Client: The target is a DUF4488 domain-containing protein from Rheinheimera. Its sequence is: MSLLLSRTNTQIRLCTTLCALLLISSASAENACSSKELQGSWELQSAIYRDQSGKVVAEIKDQQTKSRKLIAGRHFSFITWAPDGKFQVAASGSFSADASGYHEQVDATSLPRLQGKTYHFQCKISGNNWLHQGLEDGTQIEEHWARVSGGAQ

The starting design is a 70-residue minibinder: MTAEEFRKLVEEAGARKDLSQDEVDEIFFEAIDLSPDISDSELKEILKRALDHFPGSVVLISFFPALISQ

This is the structural model for those sequences.
Amino acid sequence: MSLLLSRTNTQIRLCTTLCALLLISSASAENACSSKELQGSWELQSAIYRDQSGKVVAEIKDQQTKSRKLIAGRHFSFITWAPDGKFQVAASGSFSADASGYHEQVDATSLPRLQGKTYHFQCKISGNNWLHQGLEDGTQIEEHWARVSGGAQ
Amino acid sequence: MTAEEFRKLVEEAGARKDLSQDEVDEIFFEAIDLSPDISDSELKEILKRALDHFPGSVVLISFFPALISQ
Repeated sequence: MSLLLSRTNTQIRLCTTLCALLLISSASAENACSSKELQGSWELQSAIYRDQSGKVVAEIKDQQTKSRKLIAGRHFSFITWAPDGKFQVAASGSFSADASGYHEQVDATSLPRLQGKTYHFQCKISGNNWLHQGLEDGTQIEEHWARVSGGAQ
Repeated sequence: MTAEEFRKLVEEAGARKDLSQDEVDEIFFEAIDLSPDISDSELKEILKRALDHFPGSVVLISFFPALISQ
């Protein structure tokens, strides 16, 4: 009787600890949208913009336009260019990310009408994928960004 | 350029079948630059209409998202 109880207790404790650690780690990492998770360089993979009826208003696929976003400290920047290297638009400013979402304020930009604008979006991160979502003036926004990790050093 | 002028430009460009991709992009890059006094809301509507005509324009798919998304 005592040997069976001892072996069972040891296996139960090890399984419980392992399962709990796995569940906590996986759930927390996949659902977090935080400043720490956003730090780094991101490349636009695709985007789709829809009106209130769900009609596609604009779509970016197959690298038809290129965009890079950098998050460093409390700052963001992005630059968008054509596949042939022609500059299109850029902005930079301050950012924050917390439980209420992703927030930006534009400080410097190539498009003067953006100056001083603030933007608020939903932010979801799963590993190296950033899903940037929102609603602006009846347009549904869905952008997919991938982390660019290269030998930064 | 006024909103009325920009809308007219969009429909005139859209009626042409001889414009290259580069010509479309040059037209709309310049029109956006020349339209500082058009409201953001009205410019978004004008650009949506332009995207109906030219869904693959690099200029339009760069600037329309910048107005609404960053």

What is the site like?

Consultant: It consists mostly of β-strands, mixing aromatic and aliphatic side chains with charged ones, and the binder meets it chiefly through helices 3 and 4. Every structure and binding outcome here is computed, and none is measured.

Client: What does F63H do to the binder?

Consultant: It is predicted to diminish binding sharply. In helix 4, F63 rests against the target's Q88 and L111, whereas the histidine mutant cannot be placed reliably. A smaller, more polar ring probably suits that patch poorly. The start remains the incumbent, the best design so far, on which each new mutant is built.

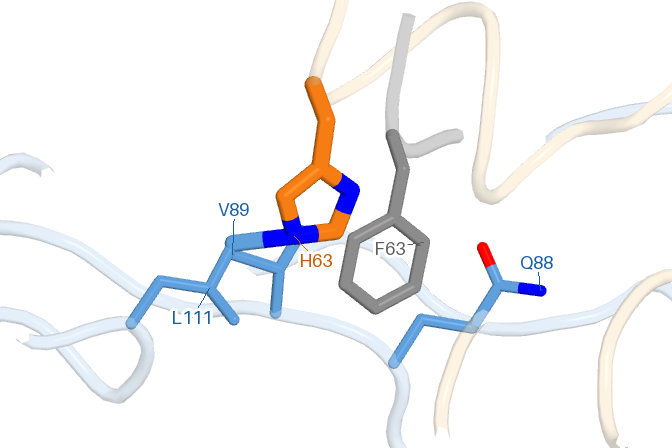
F63H is shown with the old side chain in gray, the new one in orange, and target residues Q88, V89 and L111 in blue. The close-ups each come from a single predicted structure, whose polar contacts are dashed; the discussion ignores those that don't recur across predictions.

Client: What about Q70A, at the C-terminus?

Consultant: Predicted binding is improved, so this mutant becomes the incumbent. Glutamine lies against the target's F78 and E104, while alanine meets its Y119 instead. A methyl group may fit here without the cost of stripping water from an amide.

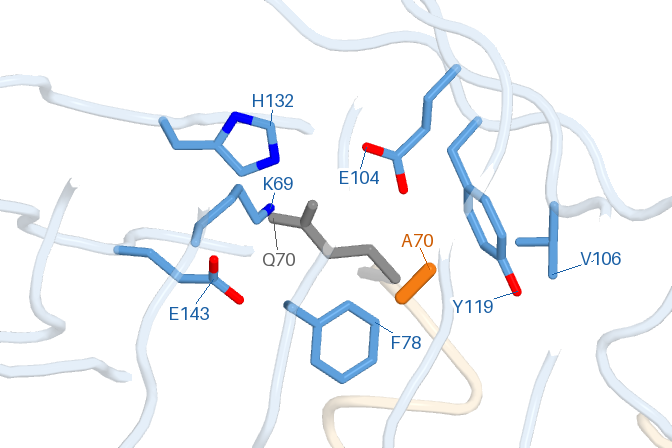
Q70A is shown among target residues including F78, E104 and Y119.

Client: And G56L, in the loop before helix 4?

Consultant: That is expected to be a much weaker binder. Glycine only grazes the target's Q64, and with leucine no dependable binding arrangement emerges. So slight a contact cannot explain the loss; perhaps the loop needs backbone angles that glycine adopts easily.

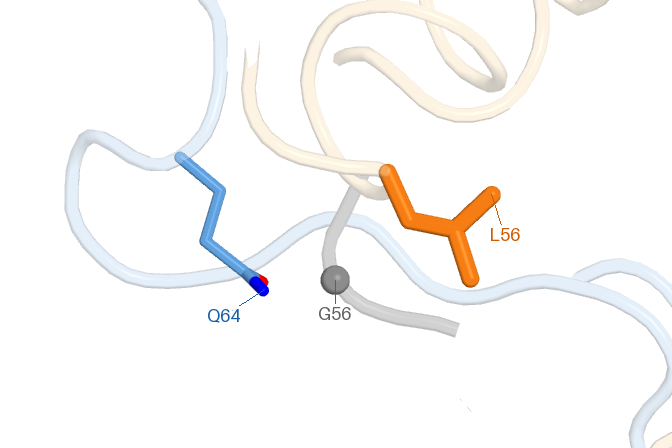
G56L is laid onto the earlier design's pose, beside target Q64.

Client: How does L67V fare?

Consultant: It is predicted to bind more weakly. Valine keeps this helix 4 position's backbone hydrogen bond to target Y119 but loses leucine's packing against target R113, plausibly through shorter reach. The binder's I68 also loses target E136 and T139, although its F64 gains target Y49.

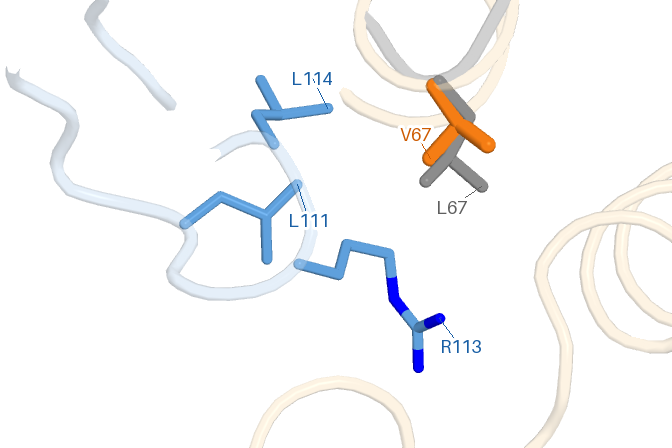
L67V appears with target L111, R113 and L114.

Client: What happens with D40E in helix 3?

Consultant: Predicted binding is essentially unchanged, and the incumbent keeps D40. Aspartate forms salt bridges with the target's R113 and K117, while the longer glutamate simply leans on K117. Those bridges may contribute little net energy, as is common near solvent.

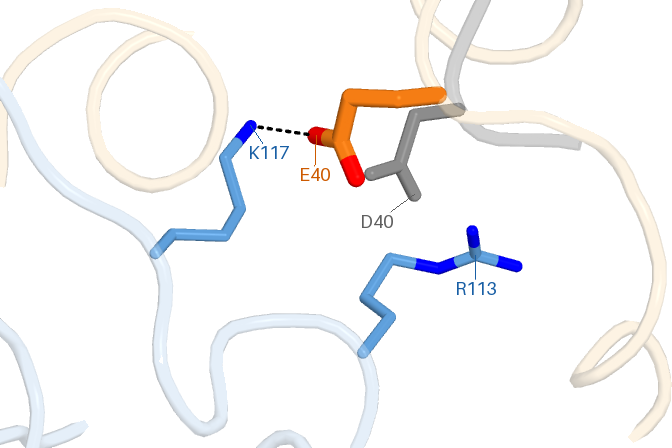
D40E is drawn beside target R113 and K117.

Client: And F63D?

Consultant: The modelled interaction gets far weaker. Phenylalanine's packing with target Q88 and L111 gives way to a complex with no trustworthy placement. Burying a carboxylate is costly, and together with histidine this suggests the position needs nonpolar bulk.

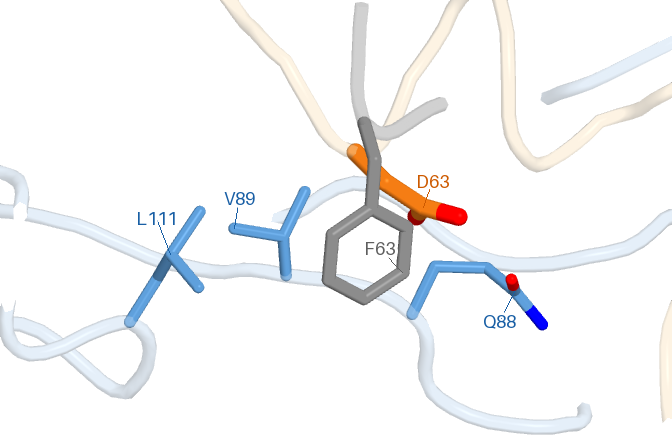
F63D is overlaid on the earlier design's pose, with target Q88, V89 and L111.

Client: What does I68G do near the end of helix 4?

Consultant: Predicted binding is greatly reduced. Isoleucine nestles among the target's Y49, E136, T139 and I141; glycine merely brushes its Y119, F121 and E136. Binder K44 also loses its salt bridge to target D137, and binder I61 loses target Q64 and T65. Glycine probably leaves a cavity and loosens the helix.

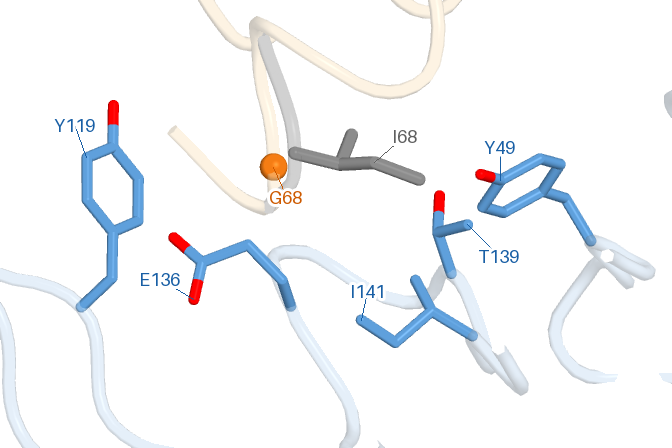
I68G is shown amid target Y49, Y119, E136, T139 and I141.

Client: How about V59L, early in that helix?

Consultant: The modelled interaction stays about the same, so V59 remains. Either side chain only skims target Q88, which suggests that the extra carbon finds nothing useful to cover.

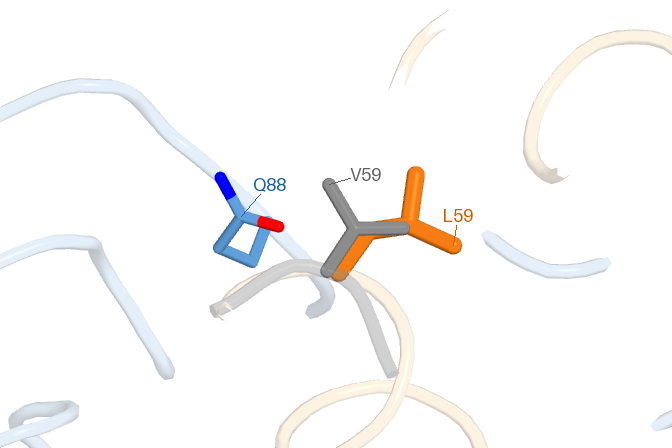
V59L appears next to target Q88.

Client: And F29H, over in helix 2?

Consultant: It is predicted to bind far more weakly. F29 has only glancing contact with target F87 and Q88, yet the mutant has no reliable docking position. The contacts do not explain this; phenylalanine might support the binder's own fold.

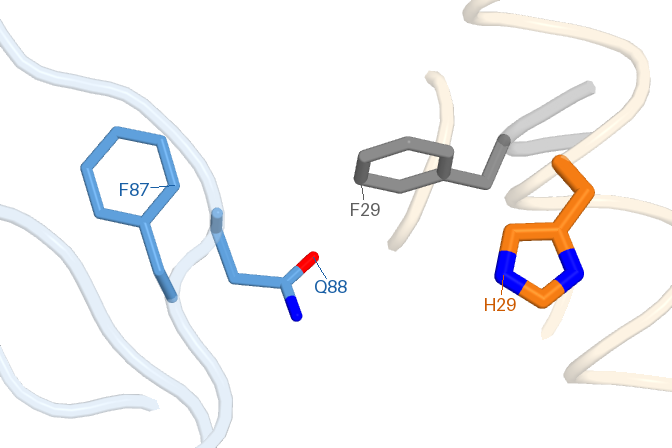
F29H is superimposed on the earlier design's pose, near target F87 and Q88.

Client: What about V58P and I68V together?

Consultant: The pair is predicted to boost binding, and both join Q70A in the incumbent. V58 contacts target A82, P83 and Q88, while proline keeps steady contact with A82. V68 retains isoleucine's target partners, Y49, E136, T139 and I141. Elsewhere, binder F64 gains target Y49, binder L51 loses target A58, and binder D22 approaches the like-charged target D84. Proline may stiffen the start of helix 4, but neither change can be credited alone.

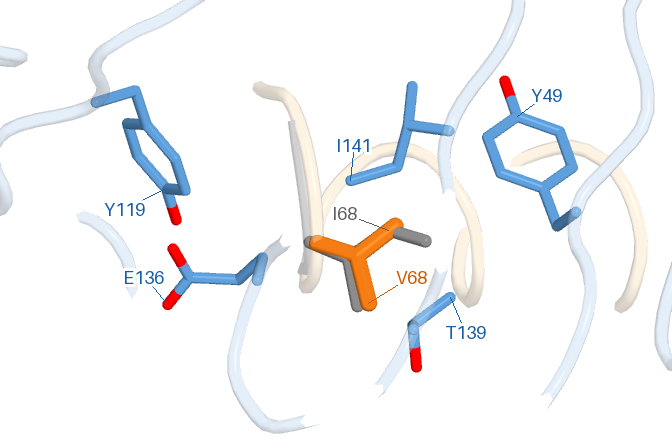
I68V is drawn with target Y49, Y119, E136, T139 and I141.

Client: What does F29L give?

Consultant: Predicted binding holds level, and F29 stays. Leucine gives up the ring's faint contact with target F87 and Q88. Binder S41 gains a hydrogen bond to target D137, binder D22 leaves target D84, and binder I61 loses target I60. Set beside histidine, this suggests that hydrophobicity matters more here than touching the target.

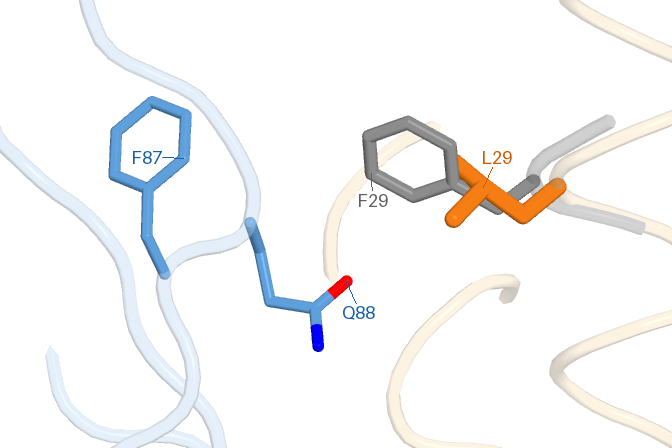
F29L is shown near target F87 and Q88.

Client: And F64G, midway along helix 4?

Consultant: A much weaker binder is expected. The ring spans target Y49, V57, A58 and T139, whereas glycine makes no lasting contact. Binder I61 and S62 also lose target T65, and binder A66 loses target V89, so the ring probably helps seat the whole helix.

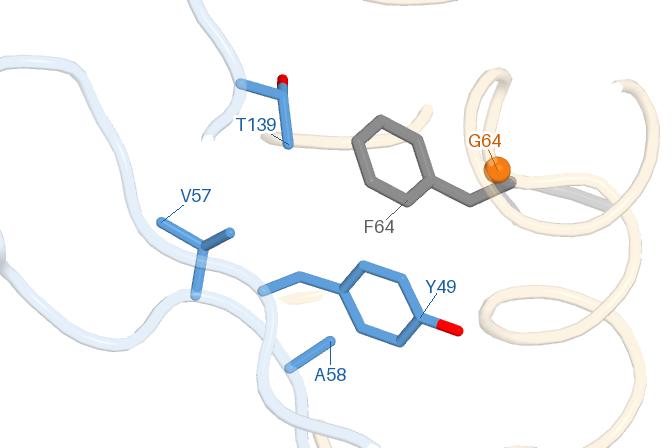
F64G appears with target Y49, V57, A58 and T139.

Client: How does F29R combined with F63N fare?

Consultant: The modelled interaction gets much weaker. R29 only grazes target K86, F87 and Q88, much as F29 grazes the latter two. N63 trades packing against target Q88 and L111 for fleeting contact with L111 and R113, and binder A66 loses target V89. Both changes put polar groups in place of nonpolar rings, so either or both could be responsible.

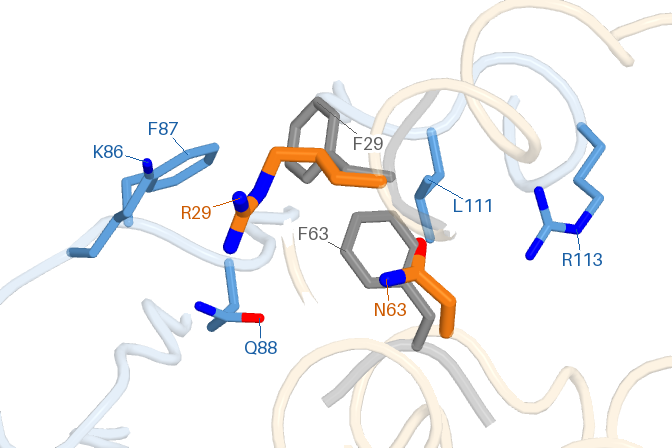
F29R and F63N are drawn with target K86, F87, Q88, L111 and R113.

Client: What about S69A?

Consultant: Predicted binding is about the same, so serine stays at the end of helix 4. Alanine keeps the packing against target F121 and I141 but cannot hydrogen-bond to target E143, and binder L67 loses target R113. The hydroxyl seems dispensable.

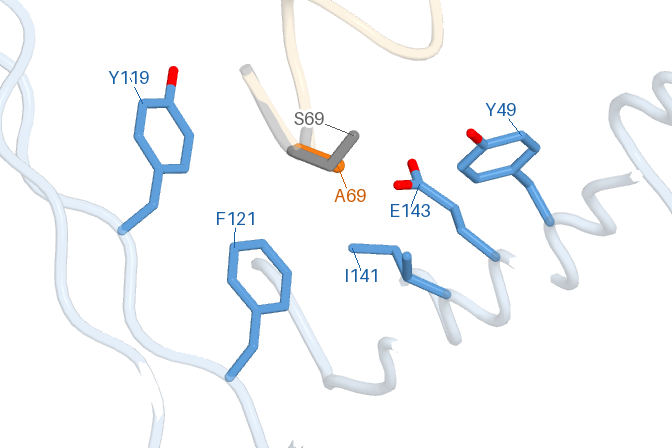
S69A is shown among target residues including F121, I141 and E143.

Client: And P65K?

Consultant: This mutant is predicted to bind more tightly and becomes the incumbent. Proline rests on target Y49; lysine keeps that contact, reaches the target's L44 and W145, and forms a salt bridge with its E143. The long hydrocarbon stem and charged tip apparently suit this mixed pocket, and removing proline may regularize helix 4. Binder A66 and L67 gain backbone hydrogen bonds to target Y119 and K117, respectively. Binder F63 swaps target Q88 for V89, while binder I61 and F64 lose target T65 and A58, respectively.

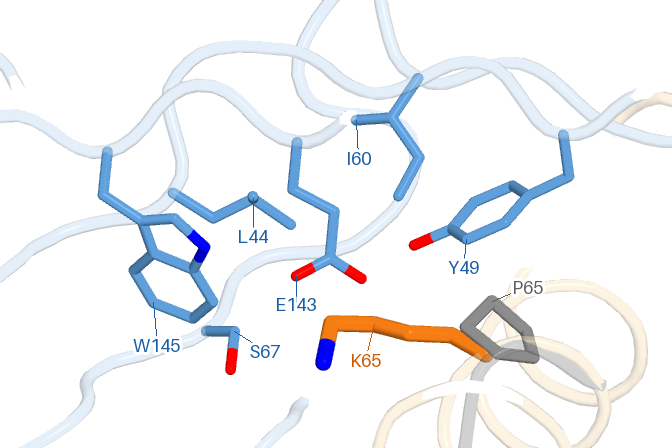
P65K appears among target residues including L44, Y49, E143 and W145.

Client: What does S41K do in helix 3?

Consultant: It leaves predicted binding roughly unchanged and is not kept. Like serine, lysine hardly meets target D137, and the opposite charges form no steady salt bridge. Binder S69 also loses target I141.

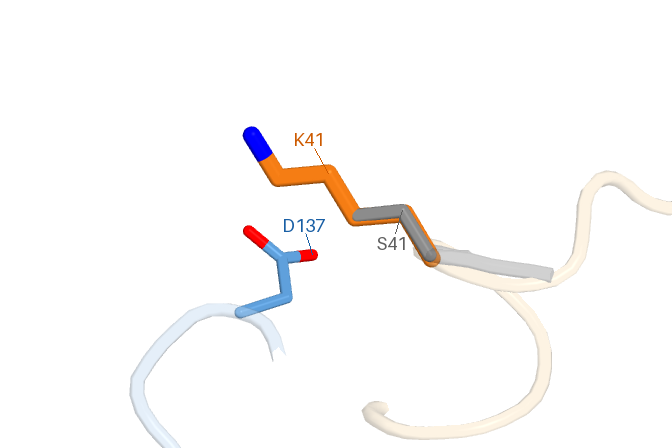
S41K is drawn beside target D137.

Client: How about F64Y?

Consultant: It is expected to bind about as well, so F64 stays. Tyrosine preserves the packing against target Y49, V57 and T139 and adds a hydrogen bond to T139. Binder K48 gains a salt bridge to target D51, while binder L67 loses its backbone bond to target K117. The shared ring seems to do the work.

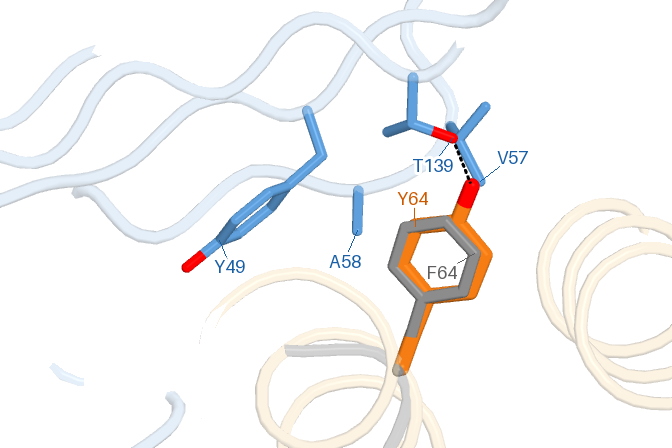
F64Y is shown with target Y49, V57, A58 and T139.

Client: Which design is best overall?

Consultant: The incumbent carrying V58P, P65K, I68V and Q70A. It is predicted to bind far more tightly than the start, with a confidently modelled interface. Its sequence is: MTAEEFRKLVEEAGARKDLSQDEVDEIFFEAIDLSPDISDSELKEILKRALDHFPGSPVLISFFKALVSA

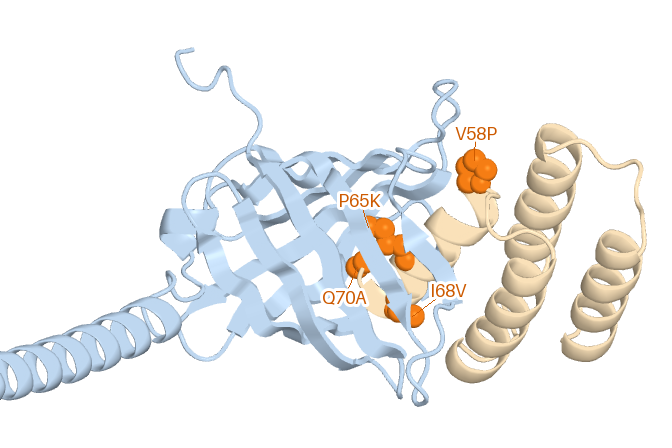
The whole final complex shows the target in pale blue and the binder in pale orange, with side chains that differ from the start as orange spheres.

Client: So what does this target want from a binder?

Consultant: The predictions favor an interface carried by binder helix 4: phenylalanine at 63, an aromatic ring at 64, leucine over valine at 67, and a branched aliphatic residue at 68. They favor lysine at 65, reaching target E143, and alanine over glutamine at 70. Proline at 58 is supported only together with valine at 68.

Helix 3 supplies complementary charges, though D40E and S41K bring no predicted gain. The predictions argue against polar replacements at binder position 63, histidine at 29, glycine at 64 or 68, and leucine in place of the loop glycine at 56.